Redesigning a minibinder against a Streptomyces TIR domain-containing protein

The target is a TIR domain-containing protein from Streptomyces.

Target sequence, which may be one domain of the protein: MVQAVSQATRSADSSDPYVFFMSYARTRLAGVRDRKDASDVALEQFHVQLCSDIMQLTDHDGLELPGFLDKRMHPGDDWEGRLKQALATCRVFVPIYNSRYFRREWCGKEWDAFARRQQLRTRPYTGNAIIPVLWVGEQHLTLPAVAAKVQYAHADLGKDYLQSGLYGLKQAGRHAKYRSSVWALAQMIVRVAQQTSLEPCDVELFSDLRNVFEGE

Starting binder: DDDDDEEEDKEEKIKEKVFNLLTEMYYKYEDKAFSDGSDDSESKADKIKLKIIIKLFKLFHNNDNPDKIIELLKKLPFMDEDELEKLEKKLR

Predicted complex (target, then binder):
């Protein structure tokens, strides 16, 4: 059964829009194509765990996971179209704060896309639908002005999460704390997704995205 | 701090290993299902495998016994026997 999900204004009979769009900066190994390093593998595991928790908290019945993860770095395949549609329709934006995130031009463009959607919303919503995730402890991050305005120190995810980030918890063998933090994050994302009035947009809004991490 | 964290970590690590296998399967078939030529019969079969894996994620809960999910995995016609054997060895 084909659903008309490619256009932002299609009918309610389409697949549910993604609950969240996960934005991250991949680790690149020099001279190794398609090889994934341990941090990128851990991120994929995180993405699916978060989606699984969200599926426990909702009546998700879609044919895809409720969260989109941008895995591609090369434009020109069907992935780019799926990426733009996910950005145009997702309810929550989840940037993954690792040491590389703010240095990656594409991450700044994805942030710009979601920020434009929030500026265009037609119904009042006093919160921010950008929910940053500490991959590493905040002592390893330097936030640009646009990100410094967004709450990222989510106390509900736990004291150990704030100290180390999710990847730090995994590397330290703190598996129970990691699971508890991801569960709390899922609850936060579901709550924000239900409260946001963020309407889908036309993908043409994304024709001139800028890297908003490079300020004046 | 509290020794309770170490015991909970061991239990969560075991569950994590089963979850990680499901995650590897998901991305393997996602890559196949959405490659160039994505509407042929092979791609449609891979999308059906994705639907099955998503249903396994919906069935997998924090408190579930990993043996339950392993039993279901053994019944899948597309299950990689080498990967399942590796997982079972890691759980011993």
């Amino acid at each position: 059964m084909v659903q008309a999900v490619s256009q932002a204004t299609r009918s309610a009979d389409s697949s549910d829009p993604y609950v969240f769009f996960m934005s991250y900066a991949r680790t690149r190994l020099a001279g190794v194509r398609d090889r994934k390093d341990a941090s990128d593998v851990a991120l994929e595991q995180f993405h699916v765990q978060l989606c699984s928790d969200i599926m426990q908290l909702t009546d998700h019945d879609g044919l895809e996971l409720p969260g989109f993860l941008d895995k591609r770095m090369h434009p020109g395949d069907d992935w780019e179209g799926r990426l733009k549609q996910a950005l145009a329709t997702c309810r929550v934006f989840v940037p993954i704060y690792n040491s590389r995130y703010f240095r990656r031009e594409w991450c700044g463009k994805e942030w710009d896309a979601f920020a434009r959607r929030q500026q265009l919303r037609t119904r009042p919503y006093t919160g921010n639908a950008i929910i940053p995730v500490l991959w590493v402890g905040e002592q390893h991050l330097t936030l640009p002005a646009v990100a410094a305005k967004v709450q990222y120190a989510h106390a509900d995810l736990g004291k150990d999460y704030l100290q180390s980030g999710l990847y730090g918890l995994k590397q330290a063998g703190r598996h129970a704390k990691y699971r508890s933090s991801v569960w709390a994050l899922a609850q936060m994302i579901v709550r924000v997704a239900q409260q946001t009035s963020l309407e889908p947009c036309d993908v043409e809004l994304f024709s001139d995205l800028r890297n908003v991490f490079e300020g004046e | 701090d509290d020794d309770d964290d170490e015991e909970e970590d061991k239990e969560e690590k075991i569950k994590e290993k089963v979850f990680n296998l499901l995650t590897e399967m998901y991305y393997k078939y996602e890559d196949k299902a959405f490659s160039d030529g994505s509407d042929d019969s092979e791609s449609k079969a891979d999308k059906i495998k994705l639907k099955i894996i998503i249903k396994l994620f919906k069935l997998f809960h924090n408190n579930d016994n990993p043996d339950k999910i392993i039993e279901l995995l053994k019944k899948l016609p597309f299950m990689d026997e080498d990967e399942l054997e590796k997982l079972e060895k890691k759980l011993r």

All structures and outcomes here are computed, so "stronger" and "weaker" reflect predictions, not measured affinities.

The first variant makes the binder replacements K13L and E16D, both in helix 1, and is predicted to bind more weakly than the start. Leucine 13 rests against the target's H175, as the lysine did. E16 forms a salt bridge with target K170 and a hydrogen bond to H175, whereas aspartate, one carbon shorter, loses both and only grazes the histidine. That retreat from H175 may be the cost, although the pair cannot be separated here. The starting design remains the current lead.

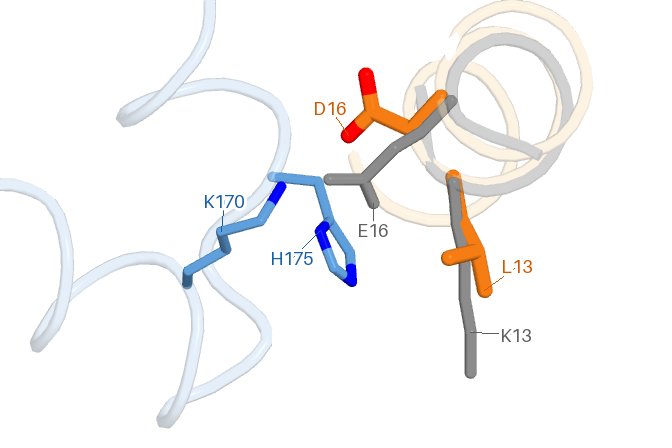
Binder replacements E16D and K13L beside target K170 and H175, with old side chains in gray, new ones in orange and target residues in blue. Throughout, dashed lines are the polar contacts of just the one model drawn; the text follows the consensus of the predictions, so the two can differ.

Pairing K13L with F34R, farther along helix 1, gives what is expected to be a stronger binder. L13 again lies against target H175. R34 keeps the phenylalanine's contact with target R82, but brings like charges together. The binder also loses the hydrogen bond from N20 to target Q45 and the salt bridges from E30 and D31 to target K71, so the contacts do not explain the gain. Both replacements enter the current lead, and the presence of K13L here makes E16D the likelier problem in the first variant.

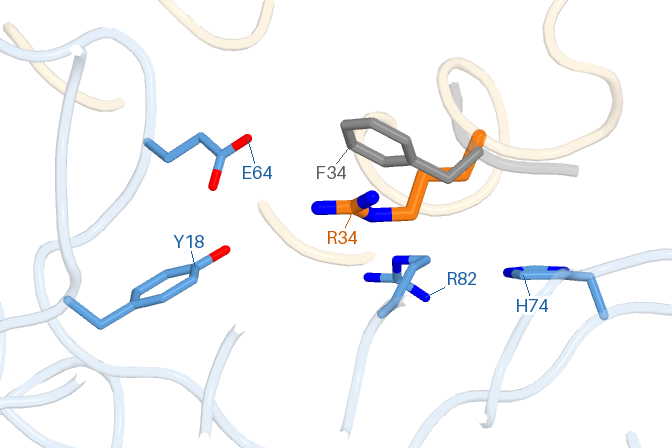
F34R with target Y18, E64, H74 and R82.

With L50V and F57V in helix 2, the binder is predicted to bind more tightly than the current lead. Position 50 has no lasting contact with the target before or after. F57 touches target V48, while the smaller valine sits against V48, S52 and M55 and adds a backbone hydrogen bond to S52. Elsewhere, binder T23 picks up target E44 and binder I54 picks up target G62, as K51 eases off target L63. Removing the bulky ring plausibly lets helix 2 settle against the target helix, though L50V may contribute indirectly. Both are carried forward.

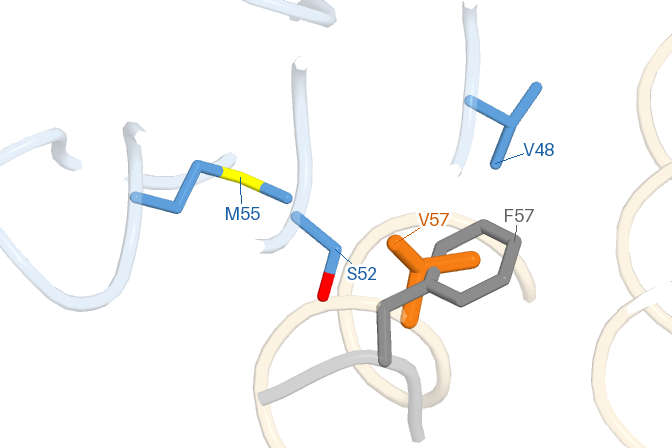
F57V with target V48, S52 and M55.

Next come I54N and V57I, and this variant is expected to be a much weaker binder. I54 lies against the target loop at G62, E64 and L65. Asparagine hydrogen bonds to the backbone of target L63, but keeps only L65 of the earlier partners. Isoleucine 57 retains target S52 while losing V48, M55 and the backbone hydrogen bond, and binder K58 loses its bond to the backbone of target H60. A new polar contact probably cannot repay so much lost nonpolar packing. Neither replacement is kept.

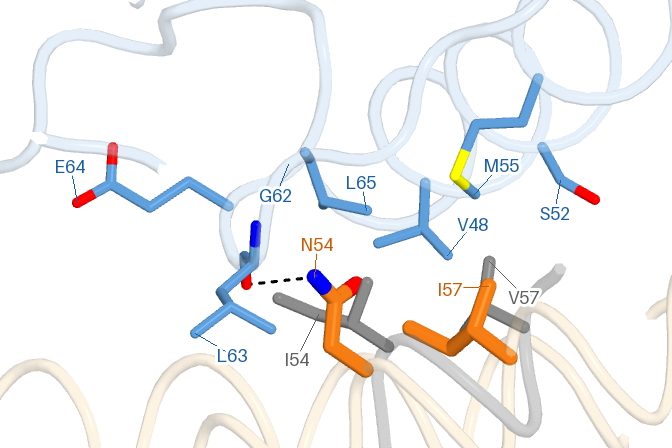
I54N and V57I with target V48, S52, M55 and the stretch from G62 to L65.

F19Y in helix 1 and H61S in the loop after helix 2 leave predicted binding about the same. The tyrosine hydrogen bonds to target S52 and stays against Q49, but gives up the phenylalanine's contact with V48. Serine 61 touches target S52 where histidine touched Q56. Binder N20 regains its hydrogen bond to target Q45, while V57 loses its bond to target S52. The gains and losses seem to cancel, and the current lead stands.

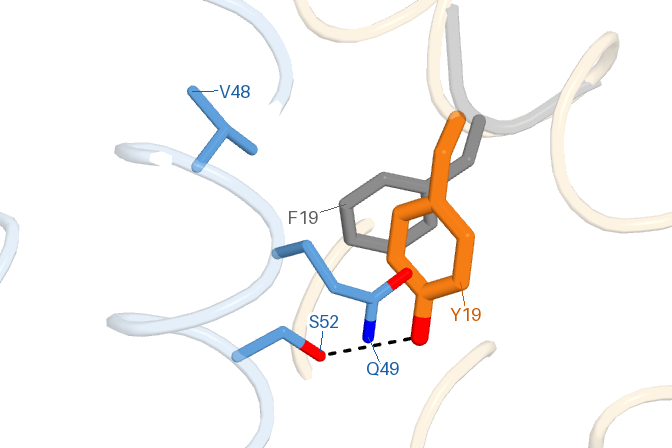
F19Y with target V48, Q49 and S52.

The variant carrying E12D and I54M is predicted to bind far more weakly. In the current lead, E12 lies along target H175, A176 and R179, and I54 meets the loop around target L65. The variant cannot be placed reliably on the target, so there are no new contacts to read. Aspartate may be too short, or flexible methionine may fit the loop less well than branched isoleucine. Both variants that change I54 fare badly, which casts suspicion on that position without isolating it. The pair is dropped.

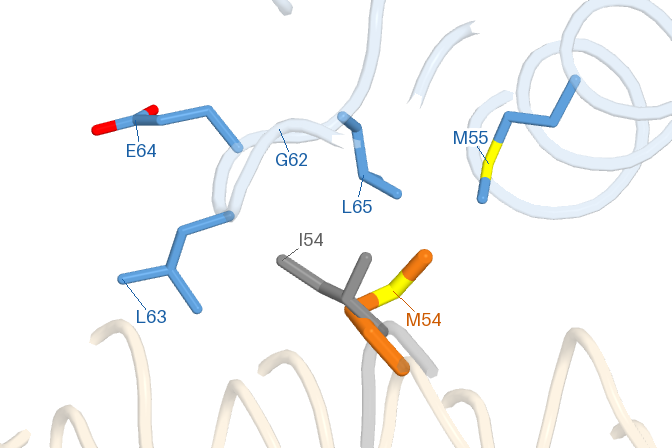
I54M with target M55, G62, L63, E64 and L65.

Combining E30D with V57I makes no appreciable difference to predicted binding. In the current lead, E30 forms a salt bridge with target R82, and the shorter aspartate finds no regular partner. Isoleucine 57 loses target M55, but this time keeps V48, S52 and the backbone hydrogen bond. The salt bridge therefore looks dispensable, and the tolerance of V57I points to I54N as the main cause of that earlier pair's large drop. The current lead is unchanged.

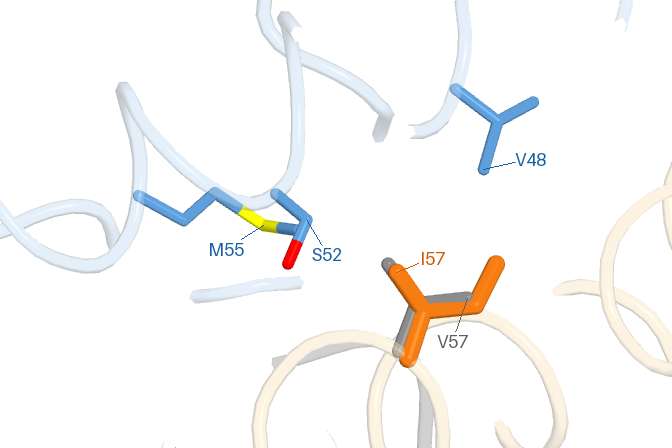
V57I with target V48, S52 and M55.

K51R and F60Y, both in helix 2, yield a variant expected to bind about as well as the current lead. Arginine settles against target L63, which the lysine only brushes, while binder I54 loses target G62. F60 skims target S52 and Q56, and the tyrosine makes no consistent contact. These conservative changes appear to sit at the edge of the interface, and neither is adopted.

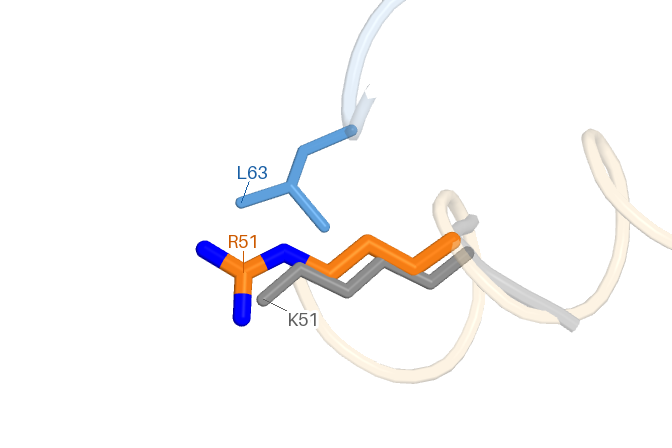
K51R with target L63.

With L13M and R34K, predicted binding is again essentially unchanged. Methionine covers target H175, as leucine and lysine do at this position. Lysine 34 gives up the arginine's packing against target H74 and R82 and is no longer near the positive K71, though it remains close to R82. Less packing may be offset by less repulsion. The current lead keeps L13 and R34.

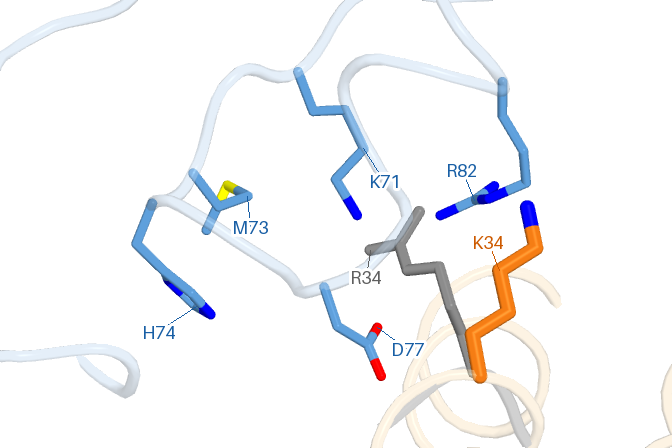
R34K with target K71, M73, H74, D77 and R82.

The N20S and H61Q variant is predicted to bind about as tightly as the current lead. Serine 20 hydrogen bonds to target Q45, which the asparagine simply touches. Glutamine 61 stays against target Q56 and adds hydrogen bonds to Q49, S52 and D53, but binder V57 loses both its backbone bond to target S52 and its contact with M55. Surface hydrogen bonds often gain little because they replace bonds to water, which may apply here. The replacements are not retained.

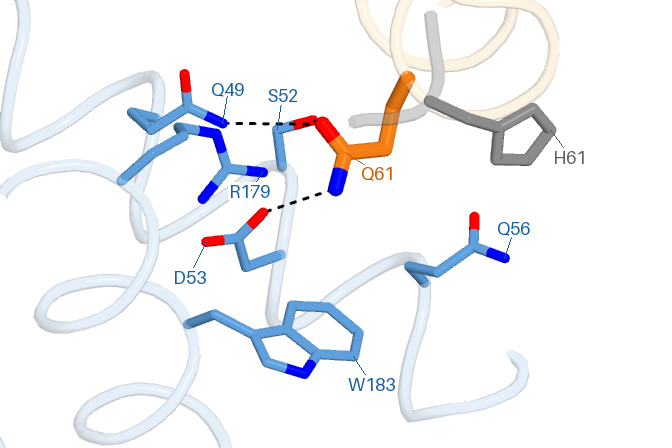
H61Q with target Q49, S52, D53, Q56, R179 and W183.

Putting F19Y together with F60N produces what is expected to be a far weaker binder. In the current lead, F19 lies on target V48, Q49 and S52, while F60 hardly reaches the target. No trustworthy bound arrangement emerges for the variant. Since F19Y is tolerated alongside H61S, suspicion falls on F60N or the combination. Asparagine is polar and a poor helix former, so it might undermine the binder's own structure. The current lead stays.

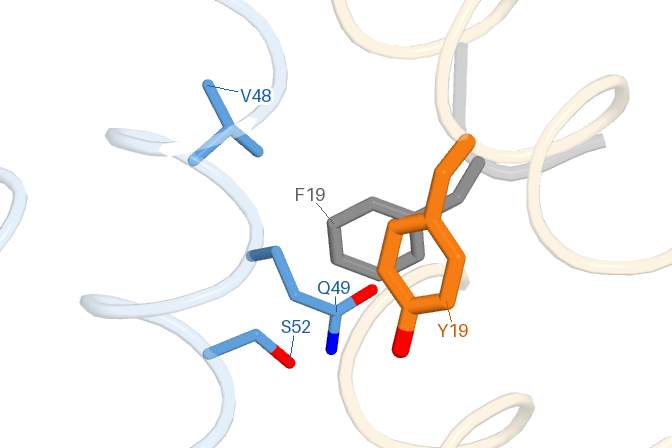
F19Y beside target V48, Q49 and S52.

E12R and D31E, toward opposite ends of helix 1, are predicted to make the design bind more weakly. Arginine 12 only brushes target H175, losing the glutamate's packing against H175, A176 and R179. Glutamate 31 passes lightly by target K71, M73 and H74, without the K71 salt bridge that D31 makes in the current lead. The binder shifts, and its D9 loses target R174 and the backbone hydrogen bonds to H175 and A176. A positive side chain near target R174 and R179 could be repelled, though D31E may share the blame. Both are discarded.

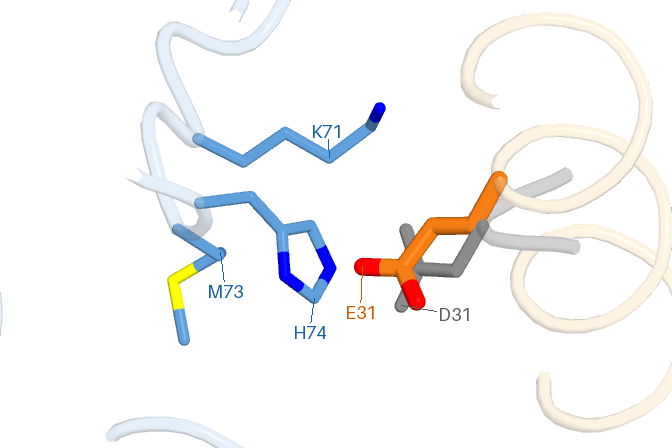
D31E with target K71, M73 and H74.

A variant with E16L and F60M is expected to be an equally strong binder, more or less. Leucine 16 cannot form the salt bridge to target K170 or the hydrogen bond to H175, but it leans on that histidine instead. Methionine 60 has no persistent target contact, and binder V57 loses target M55. Set beside E16D, this suggests that staying in contact with H175 matters more than keeping the negative charge. The current lead retains E16 and F60.

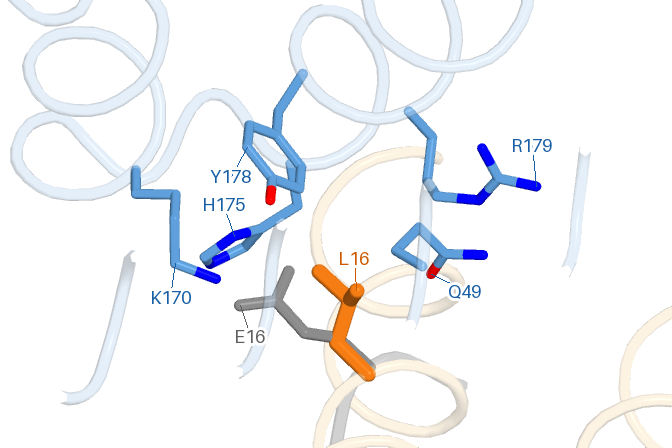
E16L with target Q49, K170, H175, Y178 and R179.

With F19L in helix 1 and G37K in the following loop, the design is predicted to bind more tightly. Leucine keeps target V48 and Q49 and lets go of S52, while position 37 has no regular target partner as either glycine or lysine. No new contact explains the gain. Leucine may fit the target helix more comfortably than a ring, or replacing glycine may steady the binder's loop. Both replacements join the current lead.

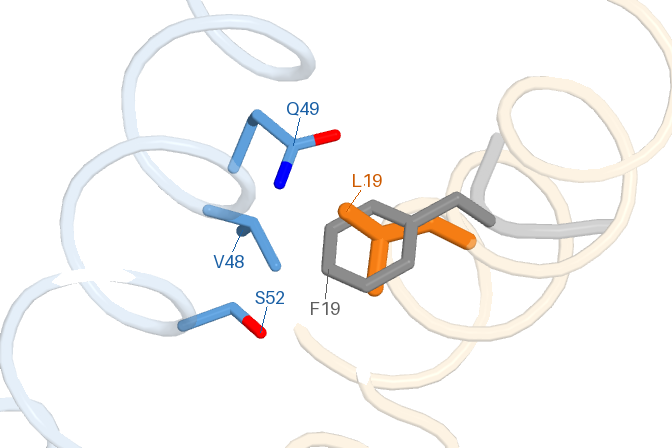
F19L with target V48, Q49 and S52.

The L19Y and Y26G variant is expected to be a much weaker binder. In the current lead, L19 meets target V48 and Q49, and Y26 rests on target L65. The variant's position on the target is too uncertain to assign contacts. Glycine removes the ring that covers L65 and tends to destabilize a helix, making it a reasonable suspect, but tyrosine at 19 may also cost something. Neither is kept.

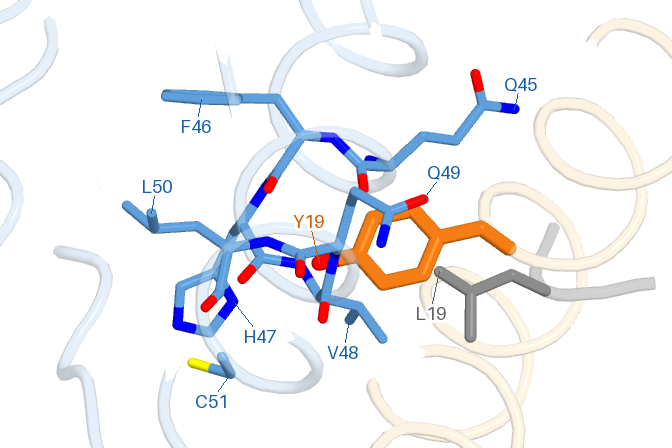
L19Y, with the variant laid onto the earlier design's pose, beside target residues Q45 through C51.

The best design overall is the one reached with F19L and G37K. It carries K13L, F19L, F34R, G37K, L50V and F57V, has a confidently modelled interface, and is predicted to bind far more tightly than the start.

Final binder: DDDDDEEEDKEELIKEKVLNLLTEMYYKYEDKARSDKSDDSESKADKIKVKIIIKLVKLFHNNDNPDKIIELLKKLPFMDEDELEKLEKKLR

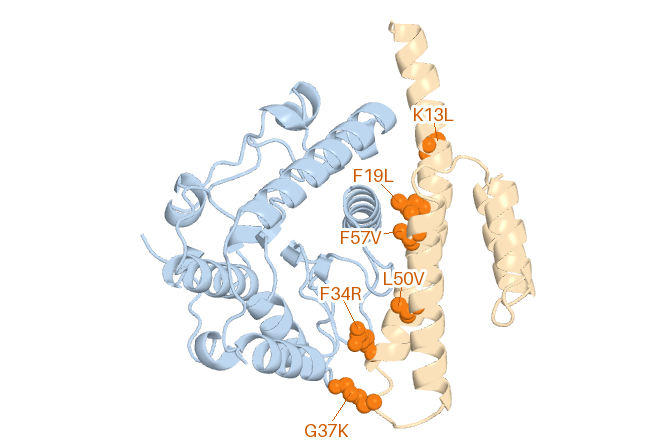
The whole final complex, with the target in pale blue, the binder in pale orange and side chains that differ from the start as orange spheres.

For this target, the predictions favor compact nonpolar side chains against the helix bearing V48, S52 and M55: leucine at binder position 19 and valine at 57, although each arrives with a second replacement. They also favor keeping the binder's I54 and Y26 against the loop around target L65. Binder T23, Y27 and K58 add further contacts in this region, but are never varied.

At the target's basic patch from K170 to R179, the favored arrangement has acidic D9 and E12 on the binder, a side chain such as leucine or methionine at 13, and one at 16 that engages target H175, either glutamate or leucine. At the other end, binder D31 pairs with target K71 and R72 in the final model. Binder positions 20, 30, 34, 51 and 61 look more forgiving, and extra hydrogen bonds from 20 and 61 bring no clear predicted gain.

With the caution that every replacement is tested in a pair, the predictions argue against asparagine or methionine at binder position 54, aspartate or arginine at 12, aspartate at 16 and glycine at 26. They also favor a large, mostly nonpolar residue over asparagine at 60, even though that position scarcely meets the target.